Designing a minibinder against UPF0146 protein DRO57_05165

Target, from an unclassified Candidatus Bathyarchaeota archaeon: MTTTREADLPMPLLDADDLADFIASRYRYASKIVEVGVGFQFDTALALKRKRPELRLVVVDKNPESVEEARRLGLEAYVDDVWNPDMNIYRGSSLIYSVRPPPELLEPIHRIAKAVGCSLLIRPLSGEYLSLPDETKWLRITHGRARLLLYPQR

Starting binder: DDELDAFLVKFARKQAKLQEKLVRKLEKKFGDDPLFRRYLKKFRRIAKRFKRLLKKAKDDPKGRKAILAIARRLRRVFLYIVERFAN

A model of the two together, with the target as the first chain:
């Protein structure tokens, strides 16, 4: 799908800078971080890259058009389906995060994070139901405007 | 695979019901807003197609893929409504 309708124009993510600040501070020693399901919303990834230029930030989406646009904006990006992941994309990450992931993708993303041995951070969409795997291990975090769910490793 | 798609169709049905519930709540607050009305009209049109496909095609592998495609479109409209009006 290569056509953008006016009703589908990008909307700024109001909490993107707060989310990027949280990640940059909490994972300040990370050498690699991966965003899953970047879609066409790049505000967080771009903010994080600006805050941590030395960080290897990778973004991932199933849609090749999303990946093409991410690359045009200067982001390291790969096409990947979390139901059949290329684990080389994620290996060595200290954190996987996802902004407003479709709720059905939480389970496979969580499996990837566990296999890698890294934390998983979710910024959910208000009003969506999320069935959290290993529910009791998740932490609720508020950082500025960002309301987040963290599955810590360790 | 067909079993994963069947699972995802059941999940999409549940999510669409929750989406409609929240959109109706937001309509009470923002029903006169022209931008909200534009997204609401689009949301309802796509939701109607989604429900129609669920009745007609959920047991067919091609039908399930079509249902999931419509569900993704429905969620994109829902996302714009929530991020603009629910925060």
């Amino acid at each position: 799908m290569t056509t953008t309708r006016e009703a589908d124009l990008p909307m700024p993510l109001l909490d993107a800078d707060d989310l990027a600040d949280f990640i940059a501070s909490r994972y300040r020693y990370a050498s690699k971080i991966v965003e899953v399901g970047v879609g066409f919303q790049f505000d967080t990834a771009l903010a994080l890259k600006r805050k941590r230029p030395e960080l290897r930030l990778v973004v991932v989406d199933k849609n090749p058009e999303s990946v093409e646009e991410a690359r045009r904006l200067g982001l390291e990006a790969y096409v990947d389906d979390v139901w059949n992941p290329d684990m080389n994309i994620y290996r060595g990450s200290s954190l996987i995060y996802s902004v407003r992931p479709p709720p059905e993708l939480l389970e496979p993303i969580h499996r990837i994070a566990k296999a890698v041995g890294c934390s998983l951070l979710i910024r959910p969409l208000s009003g969506e139901y999320l069935s959290l795997p290993d529910e009791t291990k998740w932490l609720r975090i508020t950082h500025g405007r960002a309301r987040l769910l963290l599955y810590p490793q360790r | 695979d067909d079993e994963l798609d069947a699972f995802l169709v059941k999940f999409a049905r549940k999510q669409a019901k929750l989406q409609e519930k929240l959109v109706r709540k937001l309509e009470k607050k923002f029903g006169d807003d022209p931008l909200f009305r534009r997204y609401l009209k689009k949301f309802r049109r796509i939701a109607k197609r989604f429900k129609r496909l669920l009745k007609k095609a959920k047991d067919d592998p091609k039908g399930r893929k079509a249902i999931l495609a419509i569900a993704r479109r429905l969620r994109r409209v829902f996302l714009y409504i929530v991020e603009r009006f629910a925060n």

The target site consists mostly of loops, carrying Met11, Leu13, Trp83, Arg100 to Pro102 and Leu125 to Tyr129, alongside helical Pro103 and Glu104 and the strand residue Arg123. The 87-residue binder meets it with helices 1 and 3. Every structure and binding effect here is computed, and no binder has been made or measured. Each trial edits the best design so far and is compared with it.

Trial 1. Problem: Binder Leu4 (helix 1) rests on target Trp83, while Tyr80 (helix 3) touches target Asp8 and Met11 and hydrogen-bonds to the backbone of Asp8 and Leu9. What do L4D and Y80R do? Solution: They are expected to hurt greatly, and the binder cannot be placed reliably. Putting charges at these largely nonpolar contacts may be costly, but either edit could be responsible.

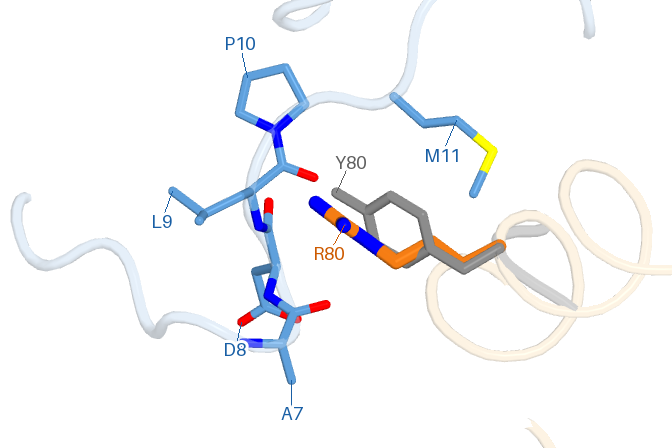
Y80R overlaid on the earlier pose near target Ala7 to Met11, with the old side chain gray, the new one orange and target residues blue. These views use one predicted model apiece and draw its polar contacts as dashes; the description keeps to bonds found in a majority of the models.

Trial 2. Problem: Binder Arg75 (helix 3) hydrogen-bonds to the backbone of target Arg100 and Pro101, touches Pro102 and forms a salt bridge with Glu128. What follows from R75V? Solution: This edit alone is expected to hurt severely, leaving no dependable pose. Short, uncharged valine can supply neither the hydrogen bonds nor the salt bridge, which probably anchor the helix.

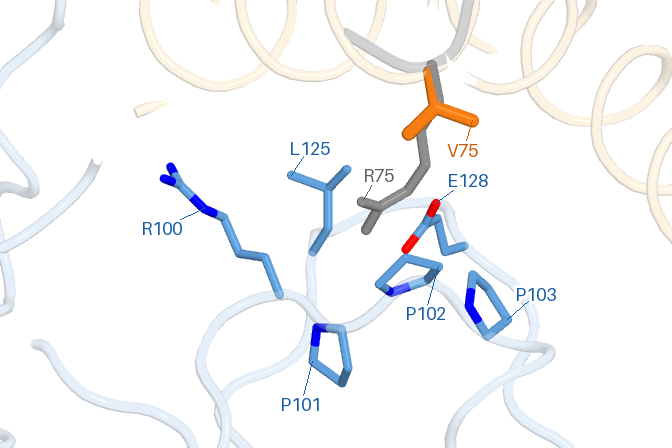
R75V overlaid on the earlier pose near target Arg100 to Pro103, Leu125 and Glu128.

Trial 3. Problem: Binder Tyr39 (helix 2) has no lasting target contact, and Tyr80 lies against target Asp8, Leu9 and Met11. How does Y39L with Y80R fare? Solution: The pair is expected to hurt badly, and the placement is uncertain. Suspicion falls on Y80R, shared with trial 1, although it is never tried alone.

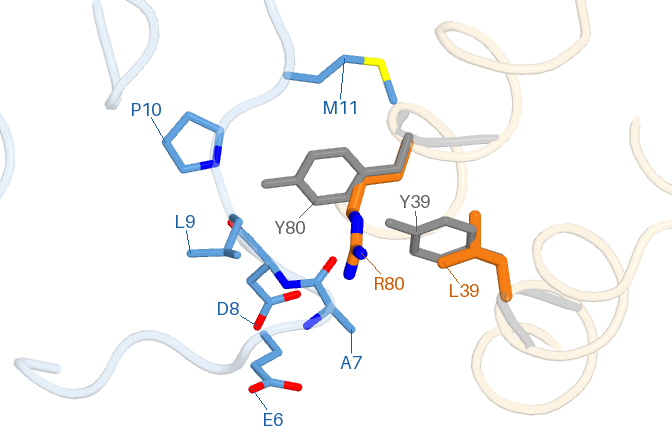
Y80R and Y39L overlaid on the earlier pose near target Glu6 to Met11.

Trial 4. Problem: In binder helix 1, Phe11 covers target Pro103 and Glu104, while Gln15 touches Pro103 and hydrogen-bonds to the Tyr129 backbone. What about F11M with Q15E? Solution: Expect them to hurt greatly, with no trustworthy pose emerging. The new glutamate may be repelled by target Glu104 and Glu128, though the edits cannot be separated.

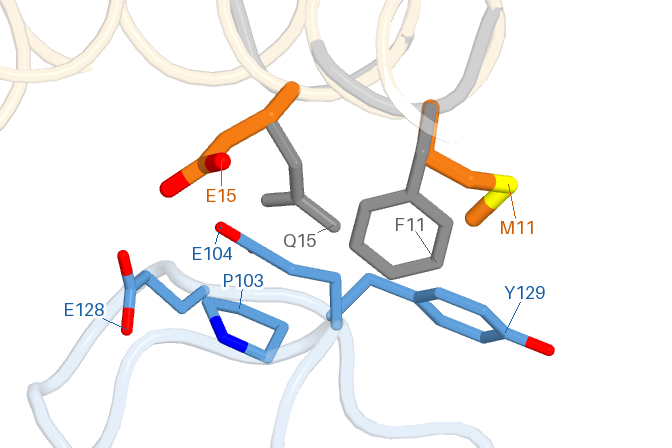
Q15E and F11M overlaid on the earlier pose near target Pro103, Glu104, Glu128 and Tyr129.

Trial 5. Problem: Binder Glu83 (helix 3) forms salt bridges with target Arg100 and Arg123 and touches Leu125. What does E83Q do? Solution: It is expected to hurt sharply, and the binder's position becomes unclear. Glutamine keeps nearly the same shape, so the negative charge is probably what matters.

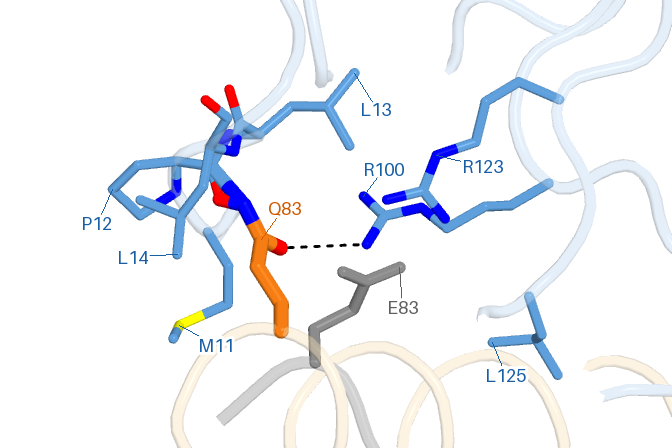
E83Q near target Met11 to Leu14, Arg100, Arg123 and Leu125.

Trial 6. Problem: Binder Phe78 (helix 3) leans on target Leu125. What is the effect of F78H? Solution: It is expected to help and is carried forward. Histidine still touches Leu125. Binder Gln15, Leu22 and Leu79 gain contact with target Tyr129, Ser126 and Met11 respectively, while binder Arg84 leaves Met11. A smaller, more polar ring may let the helices settle closer to the loops.

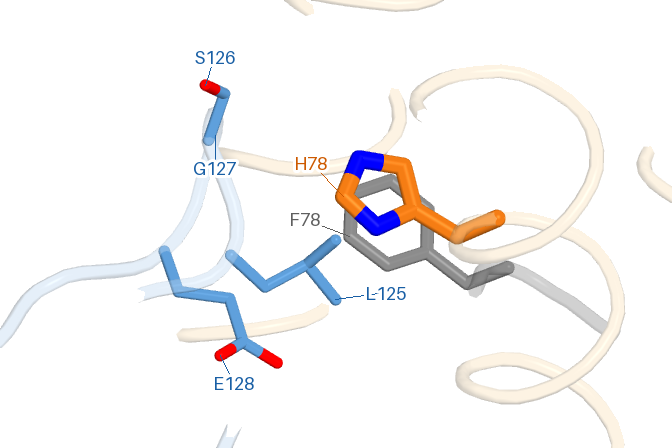
F78H beside target Leu125 to Glu128.

Trial 7. Problem: Binder Leu22 (helix 1) touches target Ser126 and Gly127. Binder Glu83 pairs with target Arg100 and Arg123 but also sits near the like-charged Asp15. How do L22F and E83V fare? Solution: Together they are expected to hurt. Phe22 keeps the same partners, while Val83 touches only target Met11 and Pro12. The lost salt bridges are the likely cause, in line with trial 5.

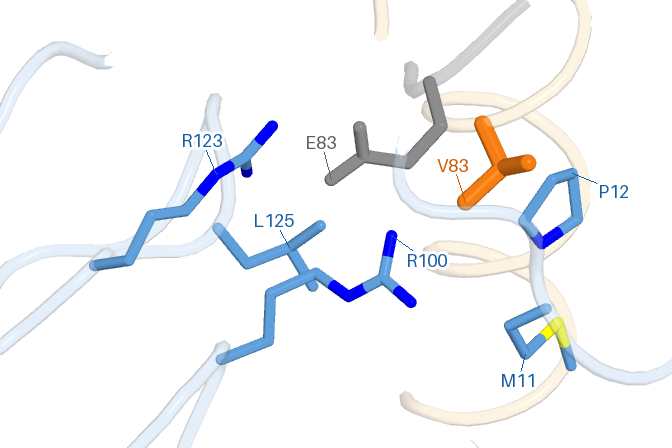
E83V near target Met11, Pro12, Arg100, Arg123 and Leu125.

Trial 8. Problem: Binder Leu22 meets target Ser126 and Gly127, and Arg76 (helix 3) meets target Met11. What comes of L22K with R76Q? Solution: Little difference is expected, so neither is kept. Lys22 hydrogen-bonds to Ser126 and touches Gly127, and Gln76 stays on Met11. The new bond may merely replace one to water.

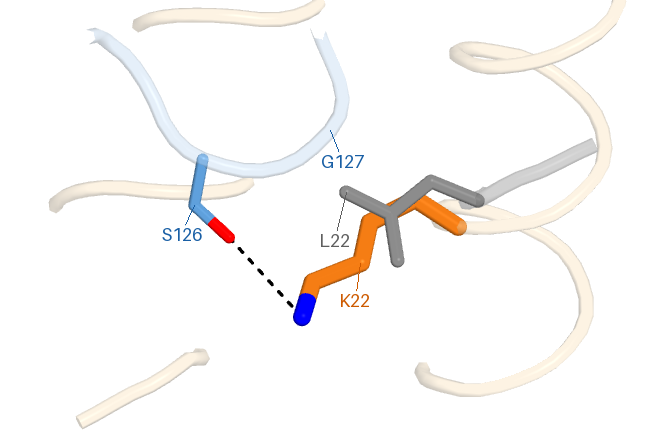
L22K beside target Ser126 and Gly127.

Trial 9. Problem: Binder Tyr39 grazes target Leu9, and Arg76 touches target Met11. What do Y39T and R76L do? Solution: They are expected neither to help nor to hurt, and are set aside. Thr39 reaches target Met1, and Leu76 touches target Glu6 and Met11. Binder Leu22 and His78 lose target Ser126 and Leu125 respectively, so gains and losses may cancel.

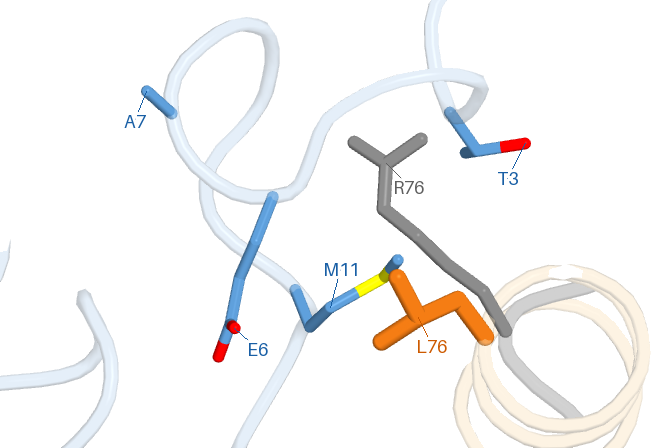
R76L near target Thr3, Glu6, Ala7 and Met11.

Trial 10. Problem: Binder Phe11 covers target Pro103 and Glu104, and Leu79 (helix 3) sits against target Met11, Arg100 and Leu125. What about F11Q with L79I? Solution: This pair is expected to help, and both edits stay. Ile79 keeps the same partners, Gln11 has no stable contact, and helix 1 loses packing against target Tyr129 and Ser126. The contacts do not explain the gain.

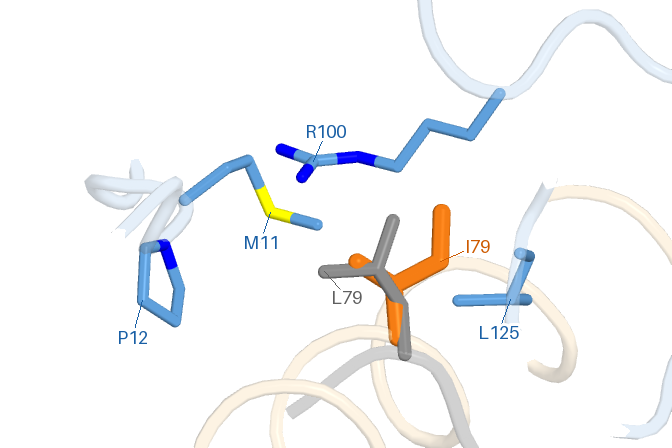
L79I among target Met11, Pro12, Arg100 and Leu125.

Trial 11. Problem: In binder helix 1, Leu18 rests on target Tyr129, and Leu22 now only brushes target Ser126 and Gly127. What follows from L18N with L22V? Solution: They are expected to help and are carried forward. The binder shifts, with Asn18 hydrogen-bonding to the Gly127 backbone and Val22 resting against that glycine. Binder Gln11 reaches target Glu104, and Glu83 replaces Arg76 and Ile79 against target Met11. Shorter side chains may suit the exposed backbone of this loop, though neither edit can take sole credit.

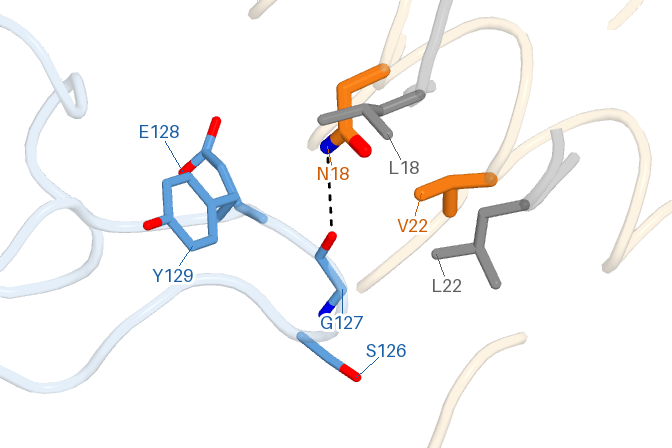
L18N and L22V beside target Ser126 to Tyr129.

Trial 12. Problem: Binder Leu4 rests on target Trp83, and Arg76 now lacks a regular partner. How do L4F and R76Q fare? Solution: No real change is expected, and neither is adopted. Phe4 stays on Trp83, Gln76 remains free, and binder Gln11 loses target Glu104. An aromatic ring seems to offer no advantage over leucine here.

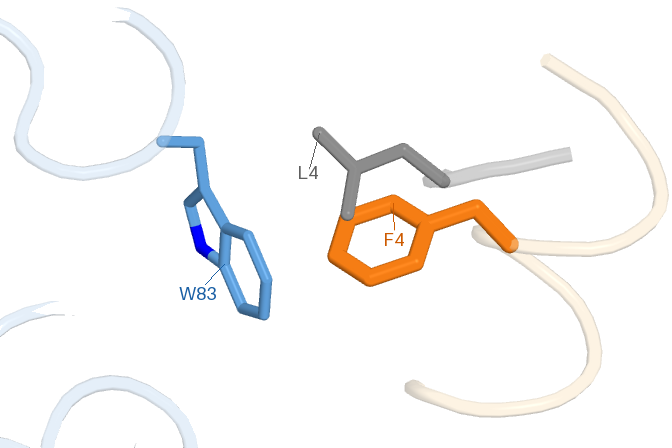
L4F beside target Trp83.

Trial 13. Problem: In binder helix 3, Arg73 has no consistent target contact, and Val82 touches target Leu125 and Ser126. What do R73F and V82Y do? Solution: They are expected to hurt greatly. Phe73 meets target Arg5 and Leu9, while Tyr82 keeps the valine's partners and adds a hydrogen bond to the target Gly127 backbone. The pose moves, so despite the added contacts, either bulky ring may push the helix out of a better fit.

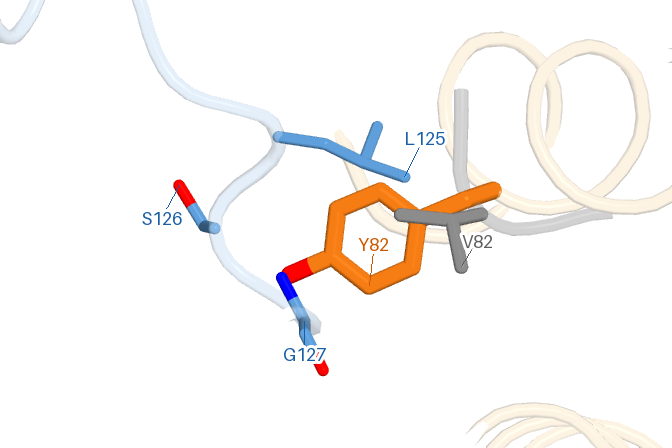
V82Y beside target Leu125, Ser126 and Gly127.

Trial 14. Problem: Binder Leu4 contacts target Trp83, while Arg73 has no fixed partner. What comes of L4R with R73K? Solution: Predicted binding is about level, so the best design so far stands. Lys73 stays free, and binder Gln11 loses target Glu104. Arg4 still lies on Trp83, perhaps because its long chain and flat cationic tip suit an aromatic face.

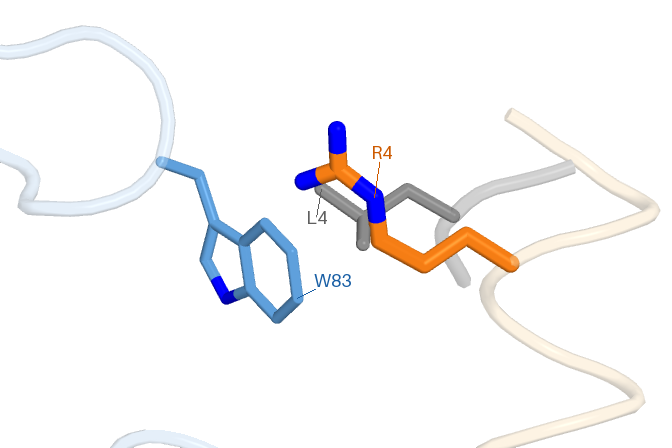
L4R beside target Trp83.

Trial 15. Problem: Binder Leu8 (helix 1) touches target Glu104. What is the effect of L8V? Solution: It is expected to make little difference and is not kept. Valine preserves the contact, suggesting that leucine's extra length is dispensable.

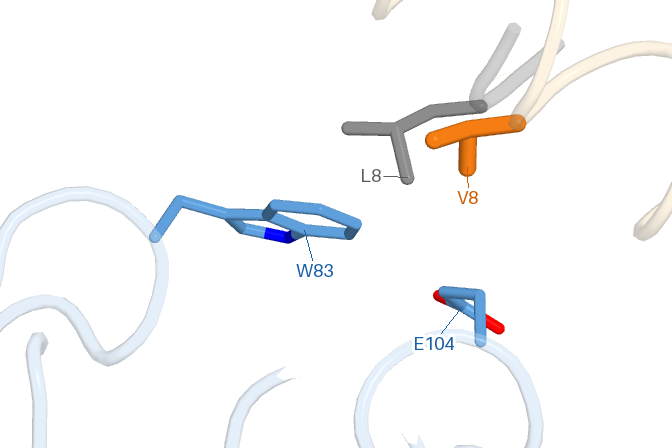
L8V near target Trp83 and Glu104.

Trial 16. Problem: Binder Arg73 makes no lasting contact, and Ile79 sits against target Arg100 and Leu125. What about R73T with I79L? Solution: The pair is expected to hurt. Thr73 stays free and Leu79 adds target Met11, but binder Gln11, Val22 and Glu83 lose target Glu104, Gly127 and Met11 respectively. Isoleucine may seat the helix better, as trial 10 also suggests, though threonine's weak helix preference could contribute.

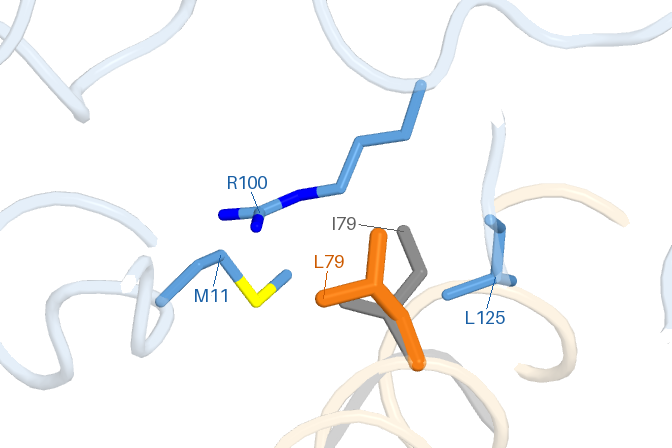
I79L among target Met11, Arg100 and Leu125.

The best design overall comes from trial 11 and carries F11Q, L18N, L22V, F78H and L79I. It has a confidently modelled interface and is predicted to bind far better than the starting binder.

Final binder: DDELDAFLVKQARKQAKNQEKVVRKLEKKFGDDPLFRRYLKKFRRIAKRFKRLLKKAKDDPKGRKAILAIARRLRRVHIYIVERFAN

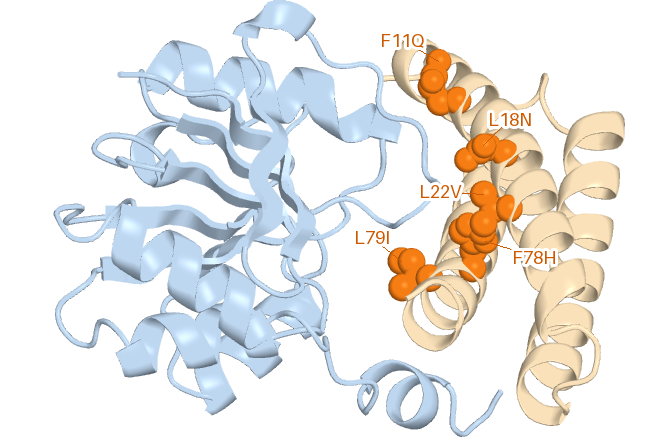
The final complex, with the target pale blue, the binder pale orange and side chains that differ from the start as orange spheres.

Above all, the predictions favor two charged anchors on binder helix 3: Arg75 for target Glu128 and the Arg100 and Pro101 backbone, and Glu83 for target Arg100 and Arg123. They also favor histidine over phenylalanine at binder position 78. Paired edits give weaker support to compact Ile79 and Val82 against target Leu125, and to Tyr80 against target Met11.

On binder helix 1, the favored design places Gln11 by target Glu104, Gln15 on target Pro103, and the short Asn18 and Val22 beside target Gly127. Binder position 4 accepts leucine, phenylalanine or arginine against target Trp83, and position 8 accepts leucine or valine.

The predictions argue most clearly against neutralizing either anchor. They also caution, from combined edits only, against acids at binder positions 4 and 15, arginine at 80, and large rings at 73 and 82.